How can a small protein grip a surface rich in lysine, arginine and polar side chains that water already solvates well? That is the problem posed by this site on the energy transducer TonB from Psychrobacter, whose helices and strands mix such groups with a few nonpolar ones.

The target sequence, possibly one domain of the protein, is: EKAAQEKAAQEKAAQEKAAQEKAAQEKAAANNKPKSFSASQARWKRKPKFELPQQVDRRARLGEIFNLTLEVIVDKQGNVTKVTVTKSSGNQIVDNATITEVKRSKLHPFTEDNLPVVGKIILPVEYVKK

The starting minibinder, 92 residues long, is: MYEKVKEQAERLFPDFEEFRDSEDLYNFLQILQQEPDGDVAFAFMNKDNEAVAVIEYNLDTGELEVDFFDEYSEEEKEEFREGVLEFIRLNQ

Predicted starting complex, target first:
């Protein structure tokens, strides 16, 4: 009878600990959800250099415009961890070059209440053939 | 040349659906053929327009670096690296 009571108490304590761990995991996951920031709030440690790829530049008409929009996820250390093309420029080589340049860039971490957070920005990029 | 690249994609990346899109490999090949030297950077995309990996290949040394955006096993990463290197070798 004493052994049965001790086992039941251990099981209840284990269930309470598991519930506390689950709650902590859910809170941590919510804290890691990307928070939206404007592109103007991005502070670059290593600024992307957006230049038309050479094979596009050779064939583009003077004044031709390539516009694309990227969704960029930035981790708590300022690294780019996800890039999605939300609006294509209409040229896959231009889109691709833009992605590679953004991946190589580095940002200061985004913060909320002075703590680093995972950030999301919508980044429009424009190229003009000169 | 497009049909050749499609055949190569199916052979070299059988377990990597994001990289079996022959259009990405064709675009990569065009960049390789037009760049004279130095590093070539290229992003491989999935069907949802999300980048899966970015590579950098040095035309002078033959060294390949791969940054994956998602978590892959070490075996998957090595298979991808080997597929890319073989693709480059076959088309140089």
């Amino acid at each position: 009878e004493k052994a049965a009571q001790e086992k039941a108490a251990q099981e209840k304590a284990a269930q309470e600990k598991a519930a506390q761990e689950k709650a902590a995991q859910e809170k941590a996951a919510a804290n890691n959800k990307p928070k939206s920031f404007s592109a103007s709030q991005a502070r670059w440690k290593r600024k992307p250099k957006f230049e038309l790829p050479q094979q596009v530049d050779r064939r583009a008409r003077l004044g031709e415009i390539f516009n694309l929009t990227l969704e960029v996820i930035v981790d708590k250390q300022g690294n780019v961890t996800k890039v999605t093309v939300t609006k294509s420029s209409g040229n896959q080589i231009v889109d691709n070059a833009t992605i590679t340049e953004v991946k190589r860039s580095k940002l200061h971490p985004f913060t909320e209440d002075n703590l680093p957070v995972v950030g999301k920005i919508i980044l429009p990029v424009e190229y003009v053939k000169k | 040349m497009y049909e050749k690249v499609k055949e190569q994609a199916e052979r070299l990346f059988p377990d990597f659906e994001e990289f079996r899109d022959s259009e990405d490999l064709y675009n990569f090949l065009q960049i390789l053929q037009q760049e004279p030297d130095g590093d070539v950077a290229f992003a491989f995309m999935n069907k949802d327009n999300e980048a899966v990996a970015v590579i950098e290949y040095n035309l002078d040394t033959g060294e390949l670096e791969v940054d994956f955006f998602d978590e892959y096993s070490e075996e998957e990463k090595e298979e991808f690296r080997e597929g890319v290197l073989e693709f480059i070798r076959l088309n140089q």

All structures and changes in binding here are computed, and none has been checked by measurement. Each variant is made from the best design so far, called the reference, and compared with it. Target residues are marked as TonB's; all others are the binder's.

## Variant 1: V54M/F69E

V54, on strand 2, rests against TonB T100 and K103, while the loop residue F69 covers TonB T81, K82, V83 and K103. Which way does predicted affinity move with V54M/F69E?

Steeply downward. The binder can no longer be placed reliably on the target. Losing the aromatic ring or crowding position 54 could be responsible.

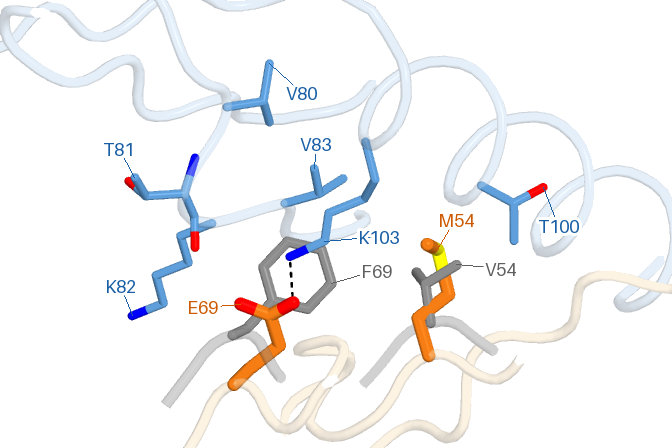
V54M/F69E near TonB V80 to V83, T100 and K103, with old side chains gray, new ones orange and target residues blue. Each close-up shows one of several predicted models, with close polar atoms joined by dashes; the text counts only contacts that most of the models share.

## Variant 2: Q34E

Q34, on helix 2, lies against TonB Q55. How would you describe the impact of Q34E on binding?

Negligible, the prediction says. E34 keeps that contact and adds salt bridges to TonB R58 and R59, which may only repay the cost of stripping water from the charges. Q34 stays.

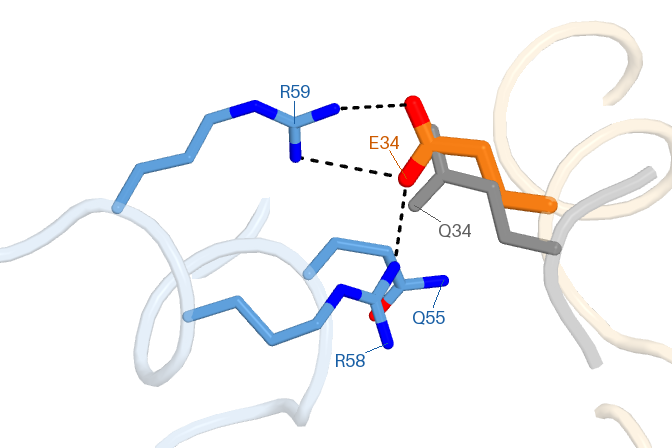
Q34E beside TonB Q55, R58 and R59.

## Variant 3: A43V

On strand 1, A43 touches TonB I99 and hydrogen-bonds through its backbone to TonB N96. What happens to binding in the A43V variant?

It is predicted to stay put. Valine meets TonB N96 and I99, and E35 reaches TonB Q55, but the backbone bond disappears, as do contacts made by N27, A41 and F42. Gains and losses seem to cancel, and A43 is retained.

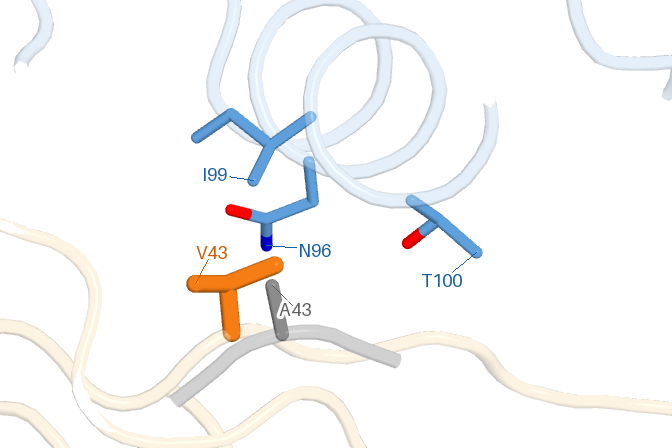
A43V with TonB N96, I99 and T100.

## Variant 4: A41G

A41, also on strand 1, sits against TonB T100. Is A41G affinity-enhancing, affinity-reducing or affinity-neutral?

Affinity-reducing, as modelled. Glycine makes no lasting contact, and A43 trades its backbone bond to TonB N96 for simple packing. Removing the methyl group probably empties a useful space and loosens the strand.

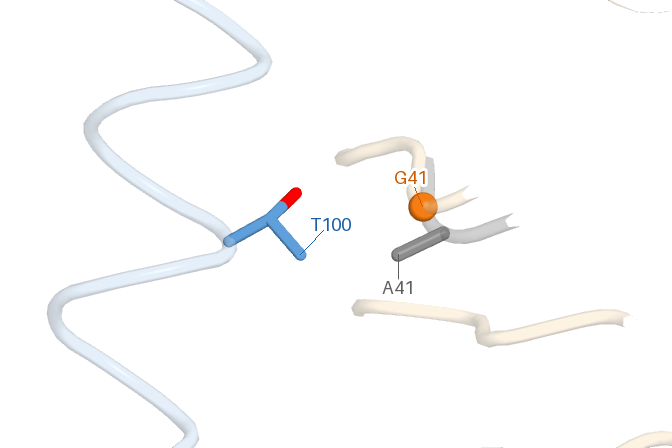
A41G next to TonB T100.

## Variant 5: F69Y

The ring of F69 lies between TonB's T81 to V83 stretch and its K103. In which direction does F69Y take predicted affinity?

Far downward, leaving no dependable binding geometry. Tyrosine adds only a hydroxyl, so the ring probably occupies a niche with no room or hydrogen-bond partner for one.

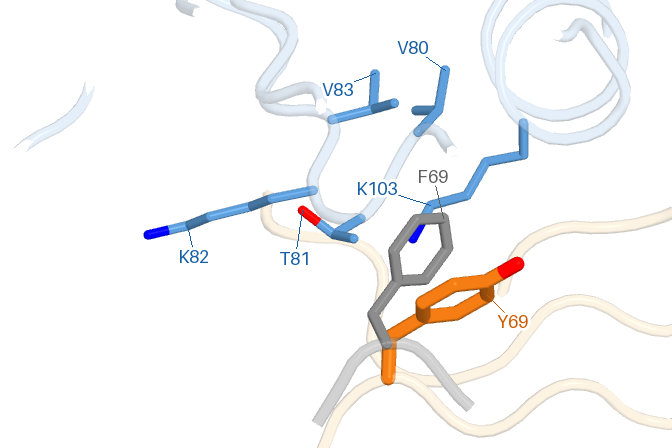
F69Y among TonB V80 to V83 and K103.

## Variant 6: D21G/A41P

D21, on helix 2, has no persistent target contact, and A41 touches TonB T100. What impact does D21G/A41P have on binding?

A positive one is predicted, and this variant becomes the reference. P41 spans TonB A97 and T100, while N27, I31 and E35 settle against TonB Q92, I93 and Q55, respectively. Proline's compact ring may add nonpolar surface and stiffen the backbone, although D21G could also contribute.

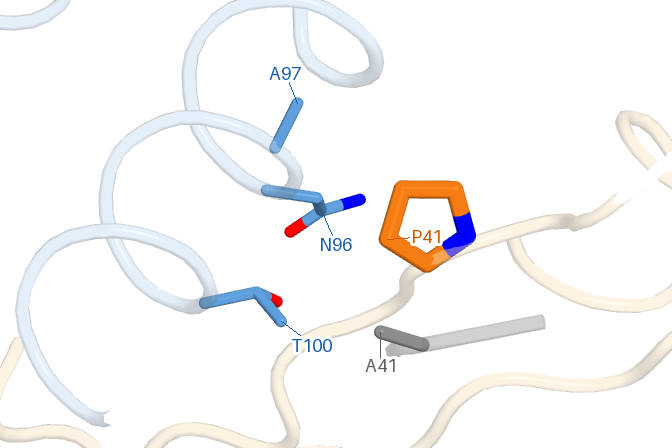
A41P facing TonB N96, A97 and T100.

## Variant 7: E35S

The loop residue E35 now touches TonB Q55 and forms salt bridges with TonB R58 and R59. What becomes of binding with E35S?

It is expected to go up, so S35 joins the reference. The salt bridges are gone, but serine and the Q34 backbone hydrogen-bond to TonB Q55, and E56 leans on TonB R104. A short polar group may be cheaper to hold in place here than a flexible, charged one.

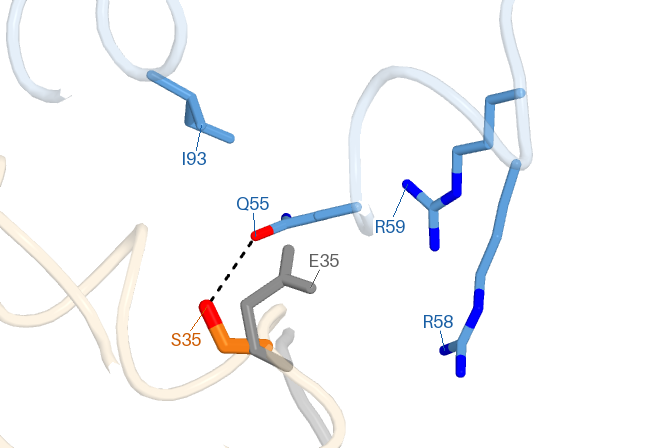
E35S with TonB Q55, R58, R59 and I93.

## Variant 8: P41L

P41 nestles against TonB A97 and T100. Would you categorise P41L as enhancing, reducing or neutral for affinity?

Strongly reducing, by computation, and no credible complex emerges. Taken with the glycine result, this suggests a shallow space that accepts alanine or proline but not leucine's bulk.

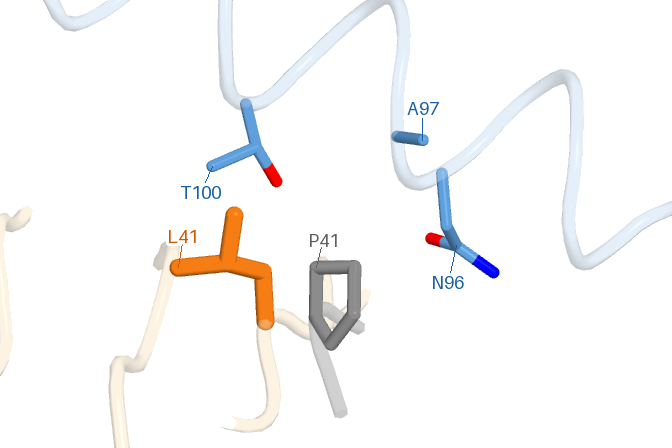
P41L beside TonB N96, A97 and T100.

## Variant 9: S35E/M45L

S35 hydrogen-bonds to TonB Q55, and M45, on strand 1, contacts TonB I99. Where does predicted affinity go with S35E/M45L?

Sharply downward. E35 touches TonB Q55 without regaining its salt bridges, and L45 only grazes TonB V85 and I99. The backbone bonds from Q34 and A43 vanish, along with a salt bridge from D67 to TonB R104. Undoing E35S probably explains part of the loss, and leucine's shorter reach may add to it.

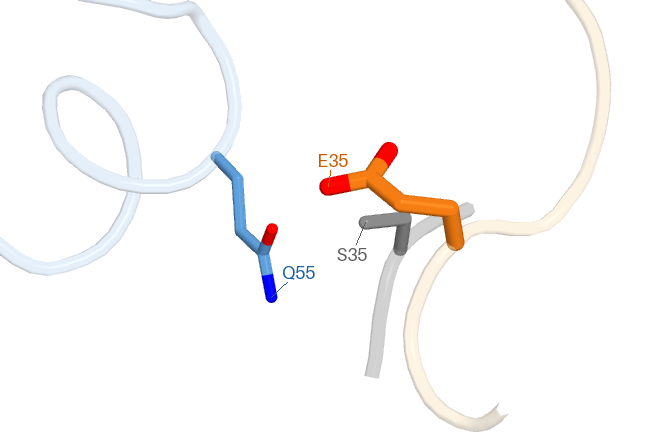
S35E next to TonB Q55.

## Variant 10: D48S/E50H

In the loop after strand 1, D48 brushes TonB T84, while E50 lies across TonB K82 and T84, pairing its charge with the lysine. How would you describe the effect of D48S/E50H on binding?

Very negative, in the prediction. S48 remains marginal, H50 keeps only TonB T84, and Q34 and S35 lose their hydrogen bonds to TonB Q55. The missing salt bridge is a plausible cause, though neither substitution is tested alone.

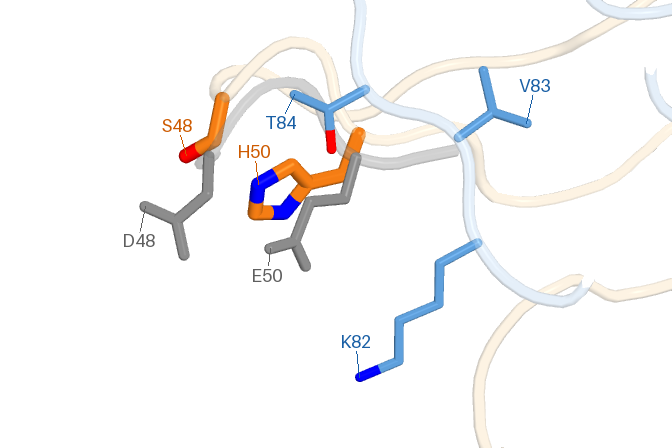
D48S/E50H along TonB K82, V83 and T84.

## Variant 11: A51L/F68Y

The loop residue A51 pairs backbone to backbone with TonB V83, and the backbone of F68, on strand 3, hydrogen-bonds to TonB K103. What happens to binding with A51L/F68Y?

It is predicted to fall a long way, and the binder's placement becomes uncertain. Backbone bonds require close approach, which either larger side chain might obstruct.

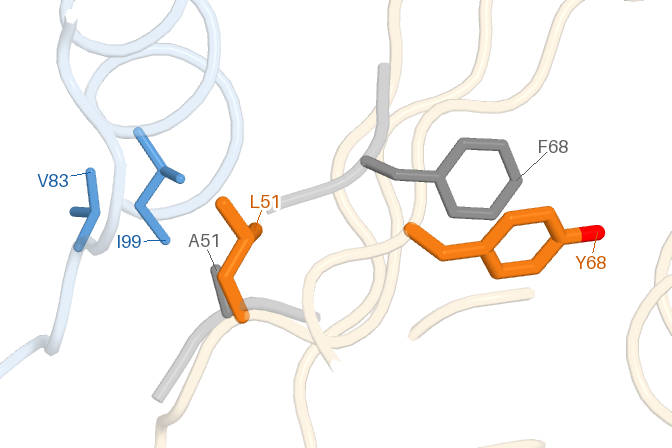
A51L/F68Y with TonB V83 and I99.

## Variant 12: P36Y/F69N

P36, in a loop, rests on TonB R58, and F69 on TonB K82, V83 and K103. Does P36Y/F69N enhance affinity, reduce it or leave it alone?

It greatly reduces predicted affinity, with no trustworthy arrangement to inspect. That fits a need for phenylalanine at 69, but replacing proline could also disturb its loop.

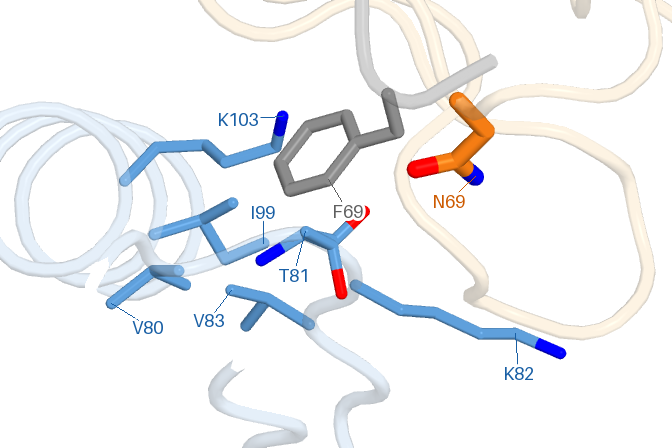
F69N among TonB V80 to V83, I99 and K103.

## Variant 13: F42L

F42, on strand 1, leans against TonB N96. Which way does F42L shift predicted affinity?

Downward, by a wide margin. Leucine scarcely reaches TonB N96, and Q34 loses its backbone bond to TonB Q55, although E56 picks up TonB T100. These changes seem small for such a loss, so the ring may also support the binder's fold.

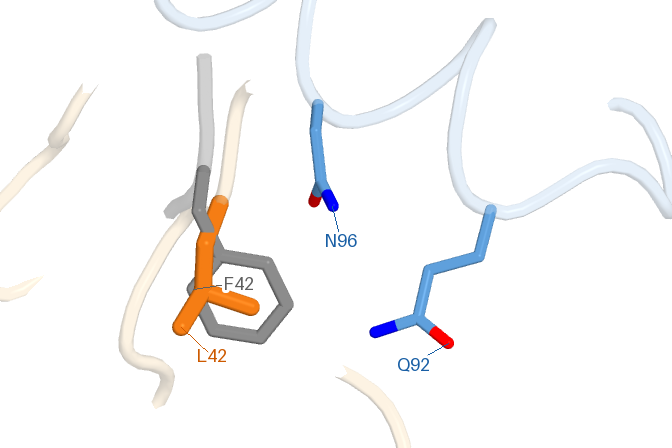
F42L near TonB Q92 and N96.

## Variant 14: Q8I/F19K

Neither Q8, on helix 1, nor F19, on helix 2, keeps any hold on TonB. What is the impact of Q8I/F19K on binding?

Positive, as computed, and both substitutions enter the reference. Neither new residue engages the target, and some contacts from N27, Q34 and F42 lapse. The interface does not explain the gain; an effect on the binder's own structure is possible.

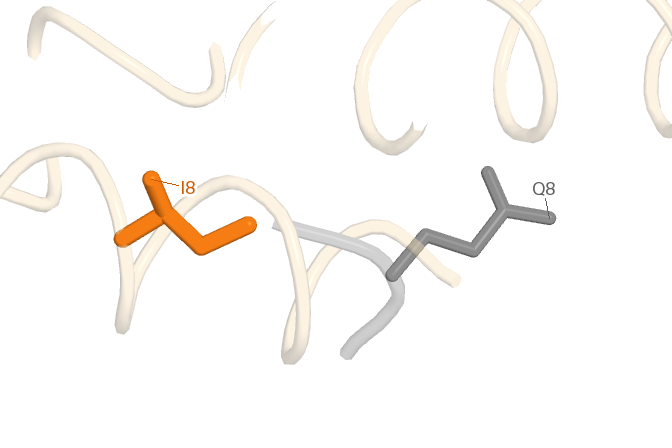
Q8I, with the old binder overlaid on the new pose and no target residue near enough to draw.

## Variant 15: V54I/F69L

V54 now touches TonB K103, and F69 meets TonB K82, V83 and K103. How does binding respond to V54I/F69L?

It is expected to go down. I54 extends to TonB I99 and T100, but L69 loses TonB V83. D67 gains a salt bridge to TonB K103 as E65 loses its own to TonB R104. Leucine may be an incomplete nonpolar stand-in for the ring, though V54I could share the blame.

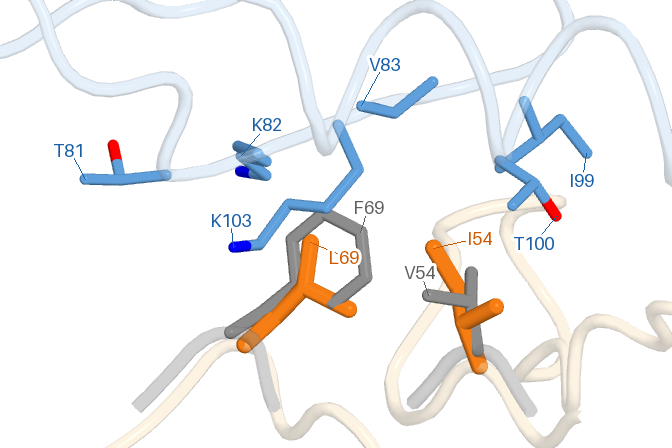
V54I/F69L with TonB T81 to V83, I99, T100 and K103.

## Variant 16: D24N/I31M

On helix 2, D24 skims TonB Q92 and I31 sits against TonB I93. Is D24N/I31M affinity-enhancing, affinity-reducing or affinity-neutral?

Affinity-reducing, in the model. N24 holds no contact, yet M31 reaches TonB I93 and N96, and F42 and V54 gain packing. The contacts offer no clear explanation; methionine's flexibility or the lost negative charge might matter.

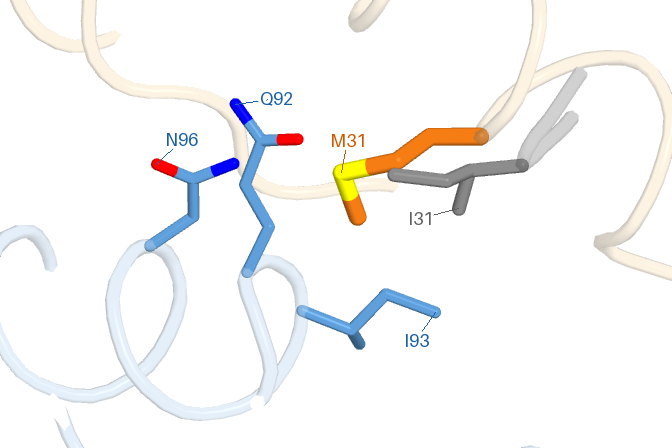
I31M facing TonB Q92, I93 and N96.

## Variant 17: K6V

K6, on helix 1, has no stable partner on TonB. In which direction does predicted affinity move with K6V?

Upward, making this the reference. V6 also stays off the target, but P41 now reaches TonB N96 and M45 reaches TonB V85. The benefit is presumably indirect, perhaps through altered helix packing or less repulsion from a positively charged site.

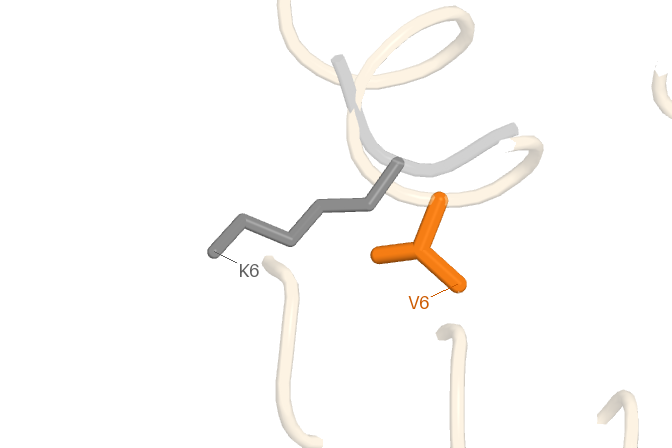
K6V, with no target residue close enough to show.

## Variant 18: N27Y/V54T

N27, on helix 2, hydrogen-bonds to TonB Q92, and V54 contacts TonB K103. What happens to binding in the N27Y/V54T variant?

It is predicted to hold level, and the reference stands. Y27 lies on TonB Q92 and I93, D24 takes over hydrogen bonding to that glutamine, and T54 shifts to TonB T100. P41 and M45 give up their newest contacts, so the exchanges may simply balance.

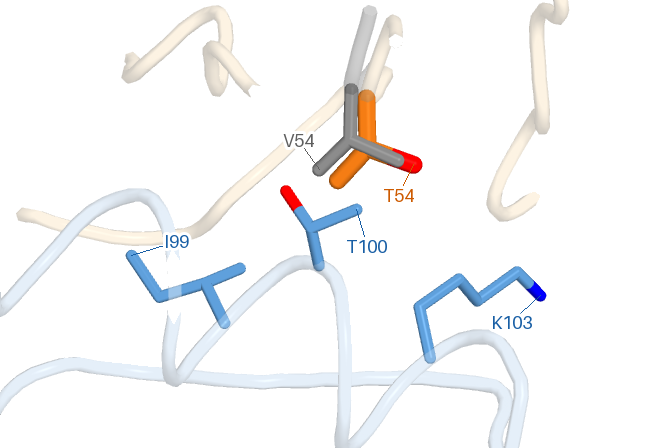
V54T beside TonB I99, T100 and K103.

## What this target wants

The best design is variant 17, which carries K6V/Q8I/F19K/D21G/E35S/A41P and is predicted to bind far better than the start, with a confidently modelled interface.

Its sequence is: MYEKVVEIAERLFPDFEEKRGSEDLYNFLQILQQSPDGDVPFAFMNKDNEAVAVIEYNLDTGELEVDFFDEYSEEEKEEFREGVLEFIRLNQ

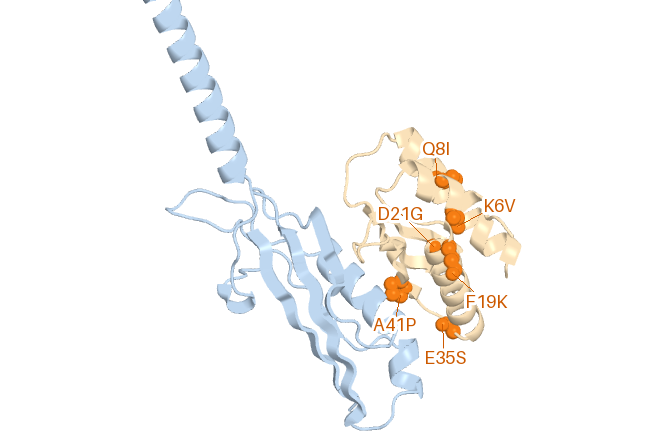
The whole final complex, with TonB pale blue, the binder pale orange and side chains changed from the start as orange spheres.

The predictions favor a close nonpolar fit framed by backbone hydrogen bonds. Along TonB's strand, N49 and A51 pair with the backbone of its V85 and V83, and an acidic side chain at 50 meets its K82. Position 69 appears to need phenylalanine, since even tyrosine fares badly. Against the helix running from TonB Q92 to R104, the favored residues are isoleucine at 31, compact proline at 41 and methionine at 45, with phenylalanine at 42 perhaps in a supporting role. The backbones of A43 and F68 bond to TonB N96 and K103, and the acidic E56, E65 and D67 surround TonB R104, though these acids are never varied. Near TonB Q55, serine is preferred to glutamate at 35.

The predictions discourage glycine or leucine at 41 and leucine at 42. Paired substitutions also cast doubt on leucine at 45, loss of charge at 50 and bulk at 51. Salt bridges to TonB R58 and R59 bring no computed advantage, whereas substitutions away from the interface can, so added contacts alone are a poor guide.